The target is a helix-turn-helix domain containing protein from Sporosarcina.

Target sequence: MIHAKEQKRVLLDDVDIDWVFTVQETDVFRAMWVANMSLDSIAEELGRKPLEIGLLIIEQAVLGEIKERQQGLFGQ

Starting nanobody, numbered sequentially along the chain: QVQLQESGGGLVQAGGSLRLSCAASGNISSINFTGWYRQAPGKEREFVAGISRSGTFYADSVKGRFTISRDNAKNTVYLQMNSLKPEDTAVYYCAALDRRTREGYWGQGTQVTVSS

Here is the predicted structure of the unmutated complex.
């Protein structure tokens, strides 16, 4: 009989994400991050989904454009 | 379209004060963030201060010396700059971010020169 192949999935495959960020939008994000705003508050201010801000945080941290903060994703 | 008009720049001695103004006009209903950036000769443009419904935001280099505020009746954002230092010398730009379209708008800039 046929051996079942390992099932695979693509992360965020079915999630509606606007992947494109402007430079200006990213600059504002960094200001809000340094000001210790929560992920949800940043998303509201930028008109973004919280997941999109979460992805931006990861990308900016990988690039070294932001640093770890004491209150993490939740801010104040 | 949004138009931003800066004013209030000039020459001031170190330790002095200036107040910059940024008047906004046009389709401003979805502008959520308004802020100030500056660019010194030979340097990249850097964030100075910003204001939104969530509050005020400052670069570390200006905290305690600069204060950003907004007059909603005049659609004008102010930057009160106190205890000015020669390193604050730059062209100061007002910028606004449209929350809906994610478009950014810039003013023409105003020169601030701080002499020792």
């Amino acid at each position: 009989m046929i051996h079942a192949k390992e099932q695979k999935r693509v992360l965020l495959d079915d999630v509606d994400i606007d992947w494109v960020f402007t430079v200006q939008e990213t600059d504002v994000f960094r200001a809000m991050w340094v000001a210790n705003m929560s992920l949800d508050s940043i998303a509201e201010e930028l008109g973004r989904k919280p997941l999109e801000i979460g992805l931006l945080i990861i990308e900016q941290a990988v690039l070294g454009e932001i640093k770890e903060r004491q209150q993490g994703l939740f801010g104040q | 379209q949004v138009q931003l008009q800066e004013s209030g720049g000039g020459l001031v001695q170190a330790g002095g004060s200036l107040r910059l103004s940024c008047a906004a006009s046009g389709n401003i209903s979805s502008i959520n963030f308004t802020g100030w950036y500056r660019q010194a000769p030979g340097k990249e443009r850097e964030f100075v201060a910003g204001i939104s419904r969530s509050g005020t935001f400052y670069a570390d280099s200006v905290k305690g010396r600069f204060t950003i505020s907004r007059d909603n009746a005049k659609n004008t954002v102010y930057l009160q700059m106190n205890s000015l230092k020669p390193e604050d010398t730059a062209v100061y730009y007002c910028a606004a971010l449209d929350r809906r379209t994610r478009e950014g708008y810039w003013g023409q800039g105003t020169q601030v020169t701080v002499s020792s």

All structures and binding outcomes here are computational predictions, and none has been measured.

The first variant combines N32R in CDR1 with G104D in CDR3, and is predicted to bind worse than the starting design. The binder's N32 hydrogen-bonds to target E45, including its backbone, whereas the longer arginine only grazes that residue. D104 gains a hydrogen bond and packing with target Q24, which glycine hardly reached, but this apparently does not make up for the loss.

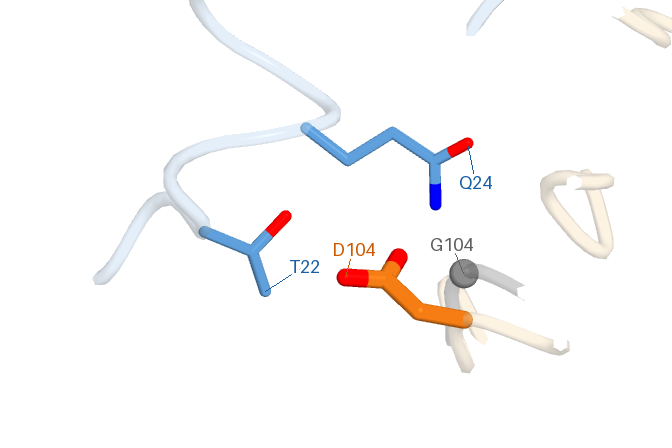
G104D beside target T22 and Q24, with the old side chain gray, the new one orange and target residues blue. These views use one predicted model apiece and draw its polar contacts as dashes; the text follows the consensus of the predictions, so the two can differ.

Pairing R99T with R102K, both in CDR3, gives a predicted loss. R99 forms a salt bridge with target E44 and hydrogen-bonds to its backbone, while the short threonine only rests against target L46. K102 keeps the positive charge and a hydrogen bond to the backbone of target G47, and its own backbone bonds to target T22, but arginine's salt bridge with target D18 is gone. In CDR2, binder F57 and S54 also lose some packing against target methionines.

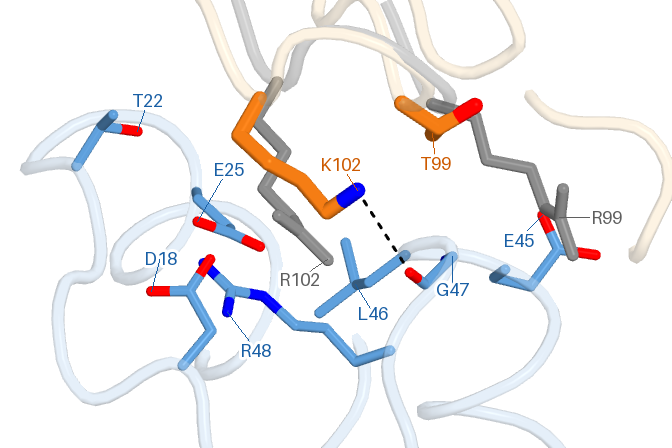
R102K and R99T with target D18, T22, E25 and E45 to R48.

With A95T, A96H and R102L in CDR3, the variant scores far below the starting design. No reliable binding arrangement emerges, so its contacts cannot be read. Leucine cannot reproduce R102's salt bridge with target D18, a plausible cost, but enlarging two alanines near target Q24 could also contribute.

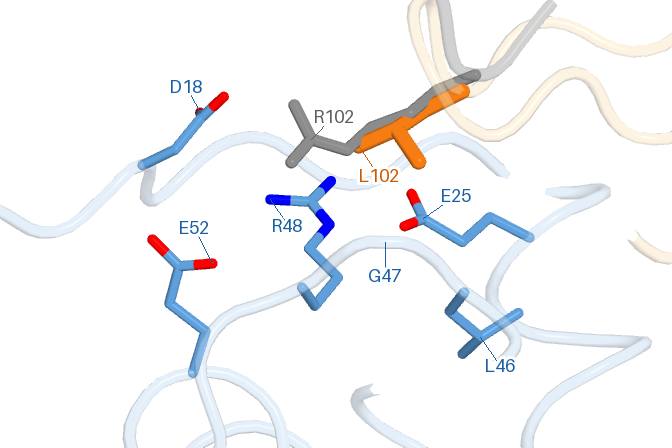
R102L with target D18, E25, L46, G47, R48 and E52.

S54R in CDR2 and Y105Q in CDR3 leave predicted binding about the same. R54 gives up serine's packing against target M37, but hydrogen-bonds to target S41 and forms salt bridges with E44 and E45. Meanwhile binder R99 loses its bridge to E44 and binder R102 its bridge to D18, so the new charge pairs may simply replace old ones. Q105 loses tyrosine's faint contact with target Q24.

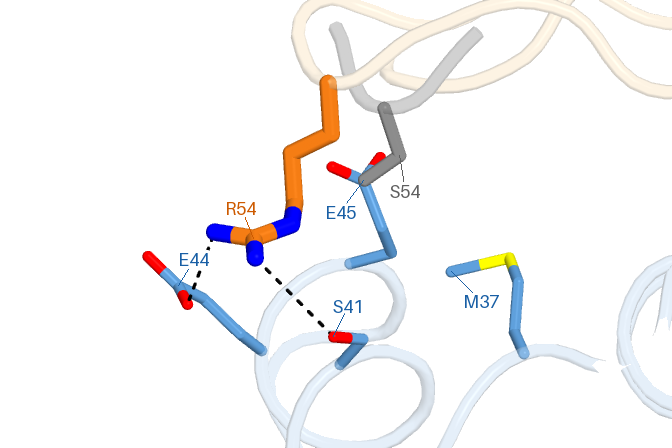
S54R with target M37, S41, E44 and E45.

The CDR3 pair R102K and G104D comes out behind in the prediction. Lysine again bonds to the backbone of target G47 and misses D18, and here it also loses packing against target E25. D104 lies against target Q24 without a hydrogen bond. Both lysine variants lose ground, which suggests that position 102 benefits from arginine's broad guanidinium group as well as its charge, although neither isolates the mutation.

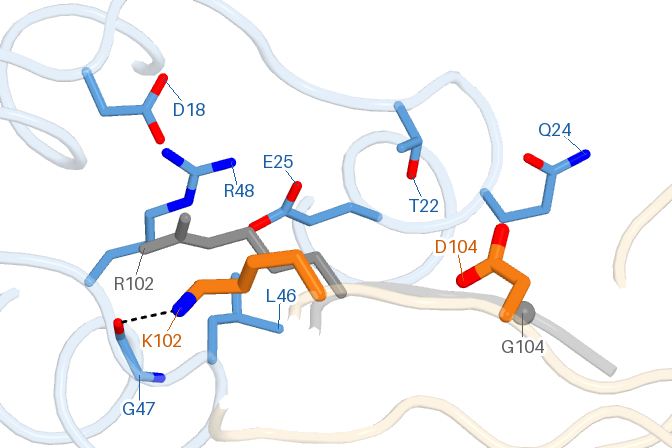
R102K and G104D with target D18, T22, Q24, E25 and L46 to R48.

For S54P in CDR2 with A95G in CDR3, the predicted effect is neutral. Proline keeps the packing against target M37 and E45, but serine's hydrogen bond to E45 disappears, as does the one from neighbouring binder S52. Position 95 remains marginal to target Q24. These serine hydrogen bonds therefore look dispensable in this setting.

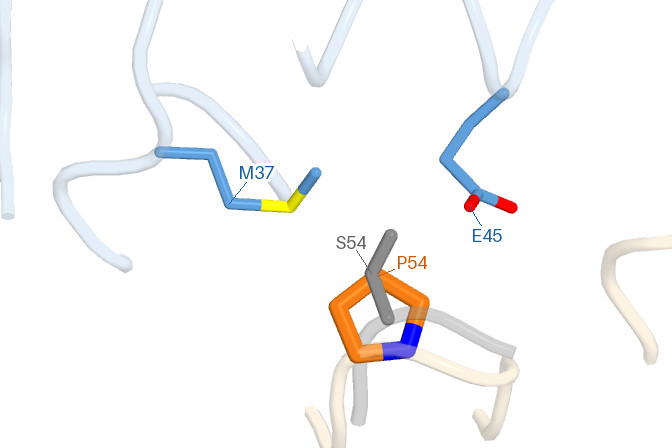
S54P with target M37 and E45.

Combining T34R in CDR1 with S54A in CDR2 brings a predicted gain. Alanine still sits against target M37 and E45, and a hydrogen bond from its backbone to E45 replaces the one from serine's side chain. A small nonpolar group may suit the neighbouring methionine. Neither residue at binder position 34 touches the target consistently, so the contacts do not fully explain the gain, and neither mutation can take sole credit. Both are carried forward in the new running best.

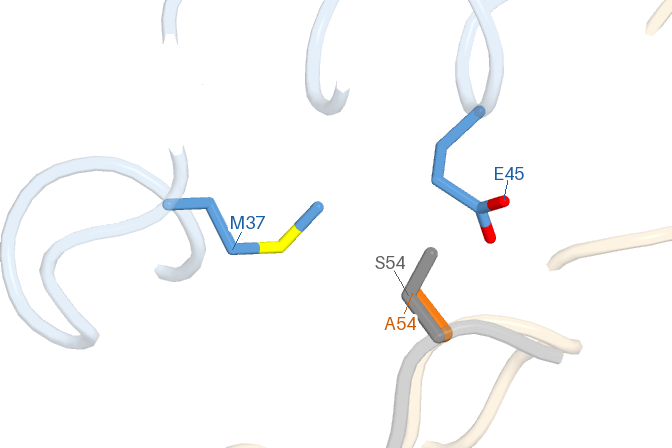
S54A with target M37 and E45.

A54Y in CDR2 together with R102W in CDR3 is predicted to bind far worse than the running best. The variant has no dependable modelled placement on the target. In the running best, R102 forms salt bridges with target D18 and E25, which neutral tryptophan cannot make. Tyrosine might also fit poorly at position 54, though bulk alone is a weak explanation because arginine was tolerated there.

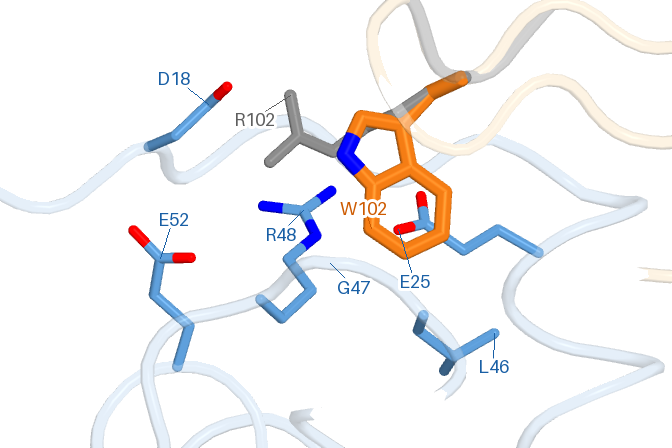
R102W, laid onto the earlier design's pose, with target D18, E25, L46, G47, R48 and E52.

R53Y in CDR2, with A96G and G104A in CDR3, has a negative predicted effect. Y53 only brushes target E45 and removes a positive charge near E44 and E45, while positions 96 and 104 lose their slight contact with target Q24. Binder Y37 gains a hydrogen bond to the Q24 backbone, but binder N32 and A54 each lose one to E45, and R102 stops packing against target E25. The cost may come from these indirect shifts.

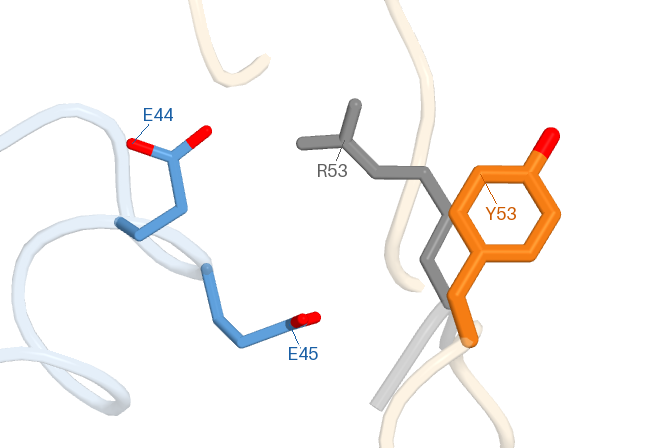
R53Y with target E44 and E45.

The next variant carries N32R in CDR1, S52L in CDR2 and G104D in CDR3, and comes out ahead in the prediction. R32 now forms a salt bridge with target E45. L52 trades serine's hydrogen bond to E45 for nonpolar contact with target M32. D104 hydrogen-bonds to target T22 and the backbone of V23 and Q24, where a helix begins and exposed amide groups typically suit a carboxylate. Binder F33 and framework Y37 also settle against Q24, and Y37 hydrogen-bonds to target D27.

N32R and G104D lost ground together on the starting design, so their value seems to depend on S52L, on T34R and S54A, or on the combination. All three new mutations join the running best.

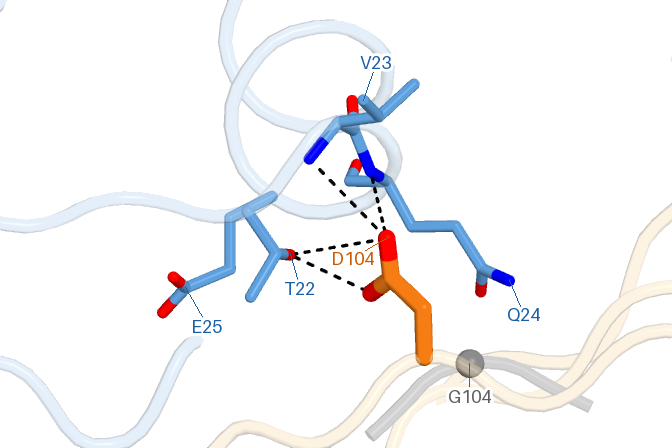
G104D with target T22, V23, Q24 and E25.

S30G in CDR1, with R99T and T101I in CDR3, scores about level with the running best. Positions 30 and 101 make no lasting target contact before or after. T99 keeps arginine's packing against target L46 but loses the bonds to E44, and binder R32 loses its salt bridge with E45. New contacts, from binder L52 to target V28 and from R102 to the L46 backbone, may compensate.

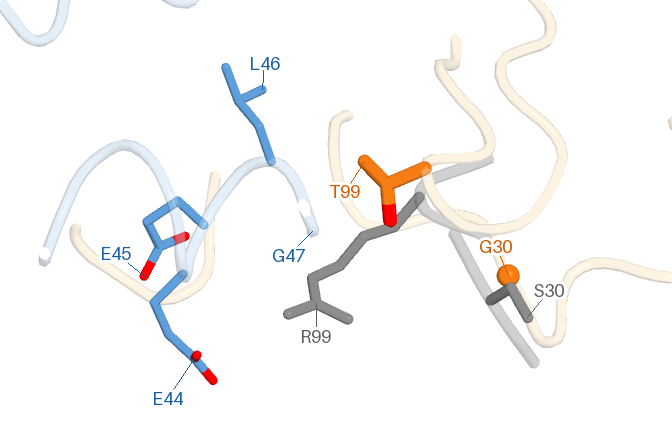
R99T and S30G with target E44, E45, L46 and G47.

When S30G and R99T are joined by R100K in CDR3, the prediction again shows little change. Neither arginine nor lysine at position 100 engages the target steadily. T99 rests on target L46, binder L52 reaches target V28, and the salt bridges from positions 99 and 32 to target E44 and E45 lapse. Those bridges appear to be replaceable.

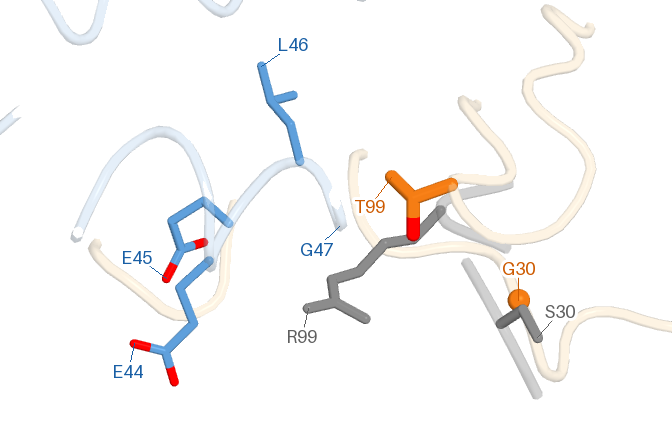
R99T and S30G with target E44, E45, L46 and G47.

L52R in CDR2, with R102M and Y105L in CDR3, produces a large predicted loss. The complex is too uncertain to show new contacts. Methionine is long and flexible but uncharged, so it cannot replace the salt bridges that R102 now makes with target D18, E25 and E52. L52R also puts a charge where leucine met target M32. Y105 bonds to target Q24 through its backbone, which leucine could in principle still do.

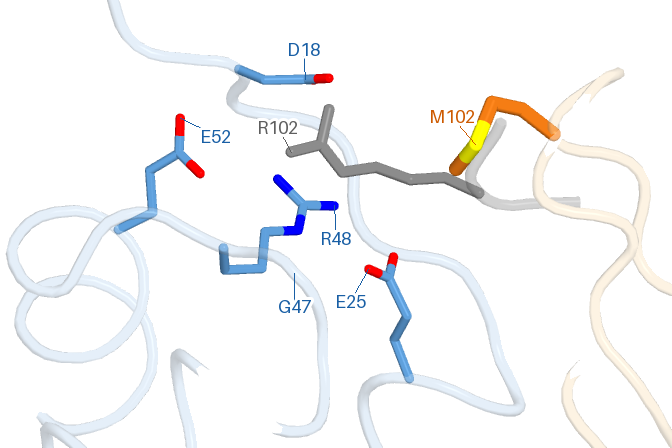
R102M, laid onto the earlier design's pose, with target D18, E25, G47, R48 and E52.

R99T and T101I, this time without S30G, give no clear predicted gain or loss. Threonine again contacts only target L46, and I101 has no steady partner. Binder R32 exchanges its salt bridge with target E45 for a hydrogen bond to the E44 backbone, possibly taking over part of R99's role.

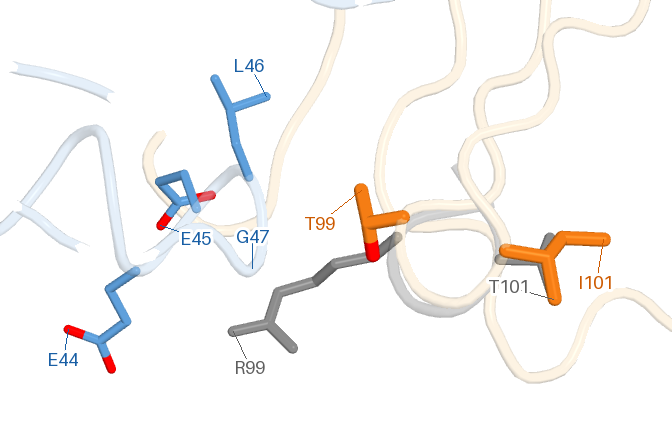
R99T and T101I with target E44, E45, L46 and G47.

A variant with A96V, L97R and D104G, all in CDR3, falls far behind in the prediction. It yields no trustworthy bound structure. In the running best, all three positions meet target Q24: A96 and L97 hydrogen-bond to it through their backbones, L97 packs against it and E25, and D104 holds the start of its helix. Glycine removes that carboxylate, and the larger residues may distort the loop, but their effects cannot be separated.

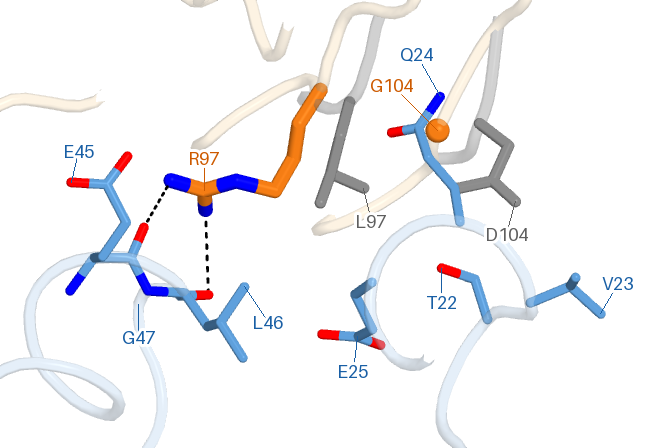
L97R and D104G with target T22 to E25 and E45 to G47.

With R99T, R100K and T101I together in CDR3, predicted binding is essentially unchanged. T99 retains contact with target L46, while positions 100 and 101 stay disengaged. Binder R32 and R102 gain hydrogen bonds to the backbones of target E44 and L46 respectively, perhaps offsetting the salt bridges lost at E44 and E45. This stretch of the loop seems permissive.

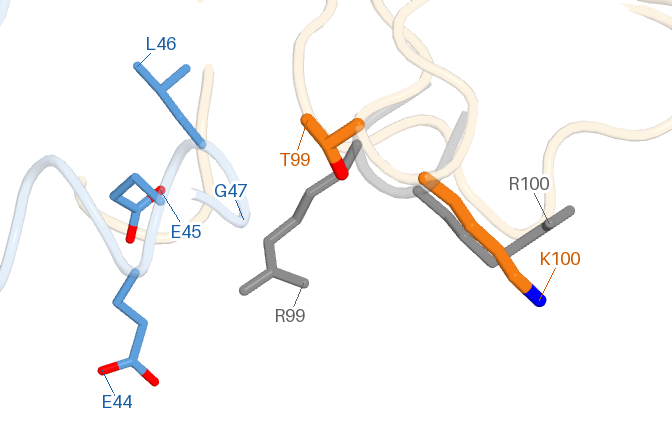
R99T and R100K with target E44, E45, L46 and G47.

R99P with D104A, both in CDR3, scores far below the running best in the prediction. Proline keeps only the contact with target L46, much as threonine does. A104 still touches target Q24 but cannot make aspartate's hydrogen bonds to T22 and the helix backbone. Binder F33, A96 and L97 lose their contacts with Q24 too, apart from any side-chain packing by L97. Since R99T is tolerated here, removing D104 is the likelier cause, although proline could also strain the loop.

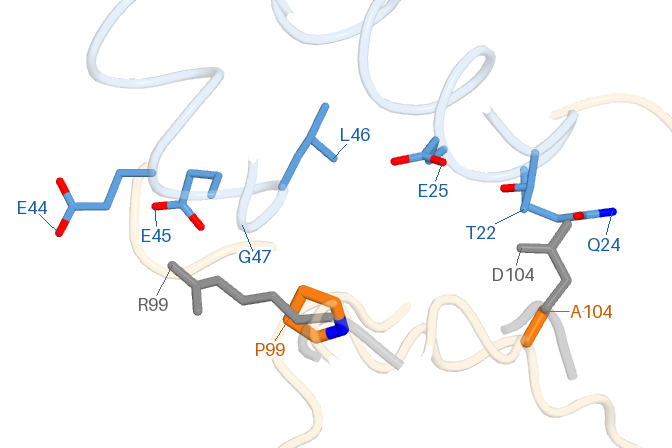
R99P and D104A with target T22, Q24, E25 and E44 to G47.

R99T paired with R100K in CDR3 comes out about even in the prediction. T99 lies against target L46, K100 finds no consistent partner, and binder R32 moves from target E45 to the E44 backbone. As in the other R99T variants of this running best, framework F47 loses contact with target D27 at no evident net cost. The running best stays unchanged.

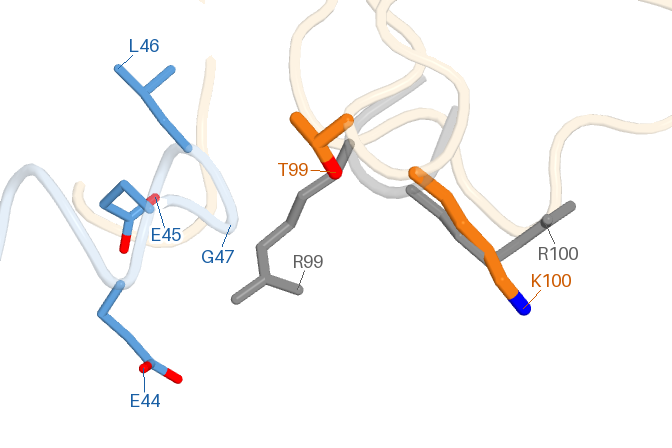
R99T and R100K with target E44, E45, L46 and G47.

The best design overall carries N32R, T34R, S52L, S54A and G104D. It is predicted to bind far better than the starting design, with moderate confidence in the modelled interface.

Final sequence: QVQLQESGGGLVQAGGSLRLSCAASGNISSIRFRGWYRQAPGKEREFVAGILRAGTFYADSVKGRFTISRDNAKNTVYLQMNSLKPEDTAVYYCAALDRRTREDYWGQGTQVTVSS

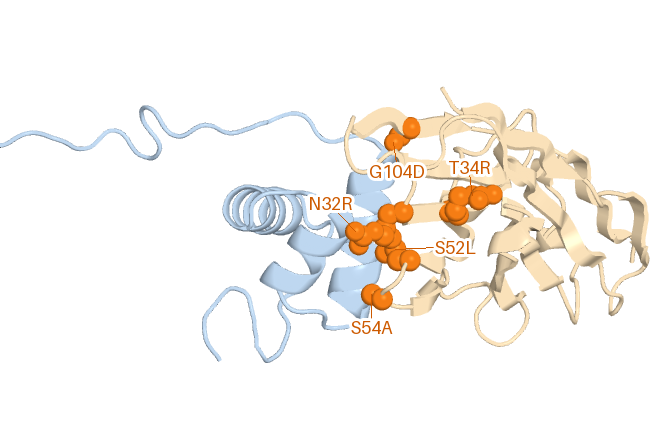
The whole final complex, with the target pale blue, the binder pale orange and side chains that differ from the start as orange spheres.

Against this target, the predictions favor arginine at binder position 102, where it can reach target D18, E25 and E52 and the G47 backbone despite the like charge of nearby R48. Every variant replacing it fares worse, though always alongside other mutations. They also favor aspartate at 104, provided it can bond to target T22 and the start of the following helix. Target Q24 is the hub of this region, held by the backbones of binder A96, L97 and Y105 and flanked by F33, Y37 and W106.

On the target's nonpolar patch of V28, A31, M32, A35 and M37, the predictions favor hydrophobic side chains: the binder's unmutated F33 and F57, leucine at 52 and alanine at 54. Near target E44 and E45 the requirements are looser. Binder R32 and R99 supply complementary charge, but threonine serves about as well at 99 in the final background, and positions 30, 100 and 101 tolerate the changes tried. The predictions argue against lysine or uncharged residues at 102, against removing the carboxylate at 104 once it is engaged, and against combinations that disturb CDR3 around target Q24.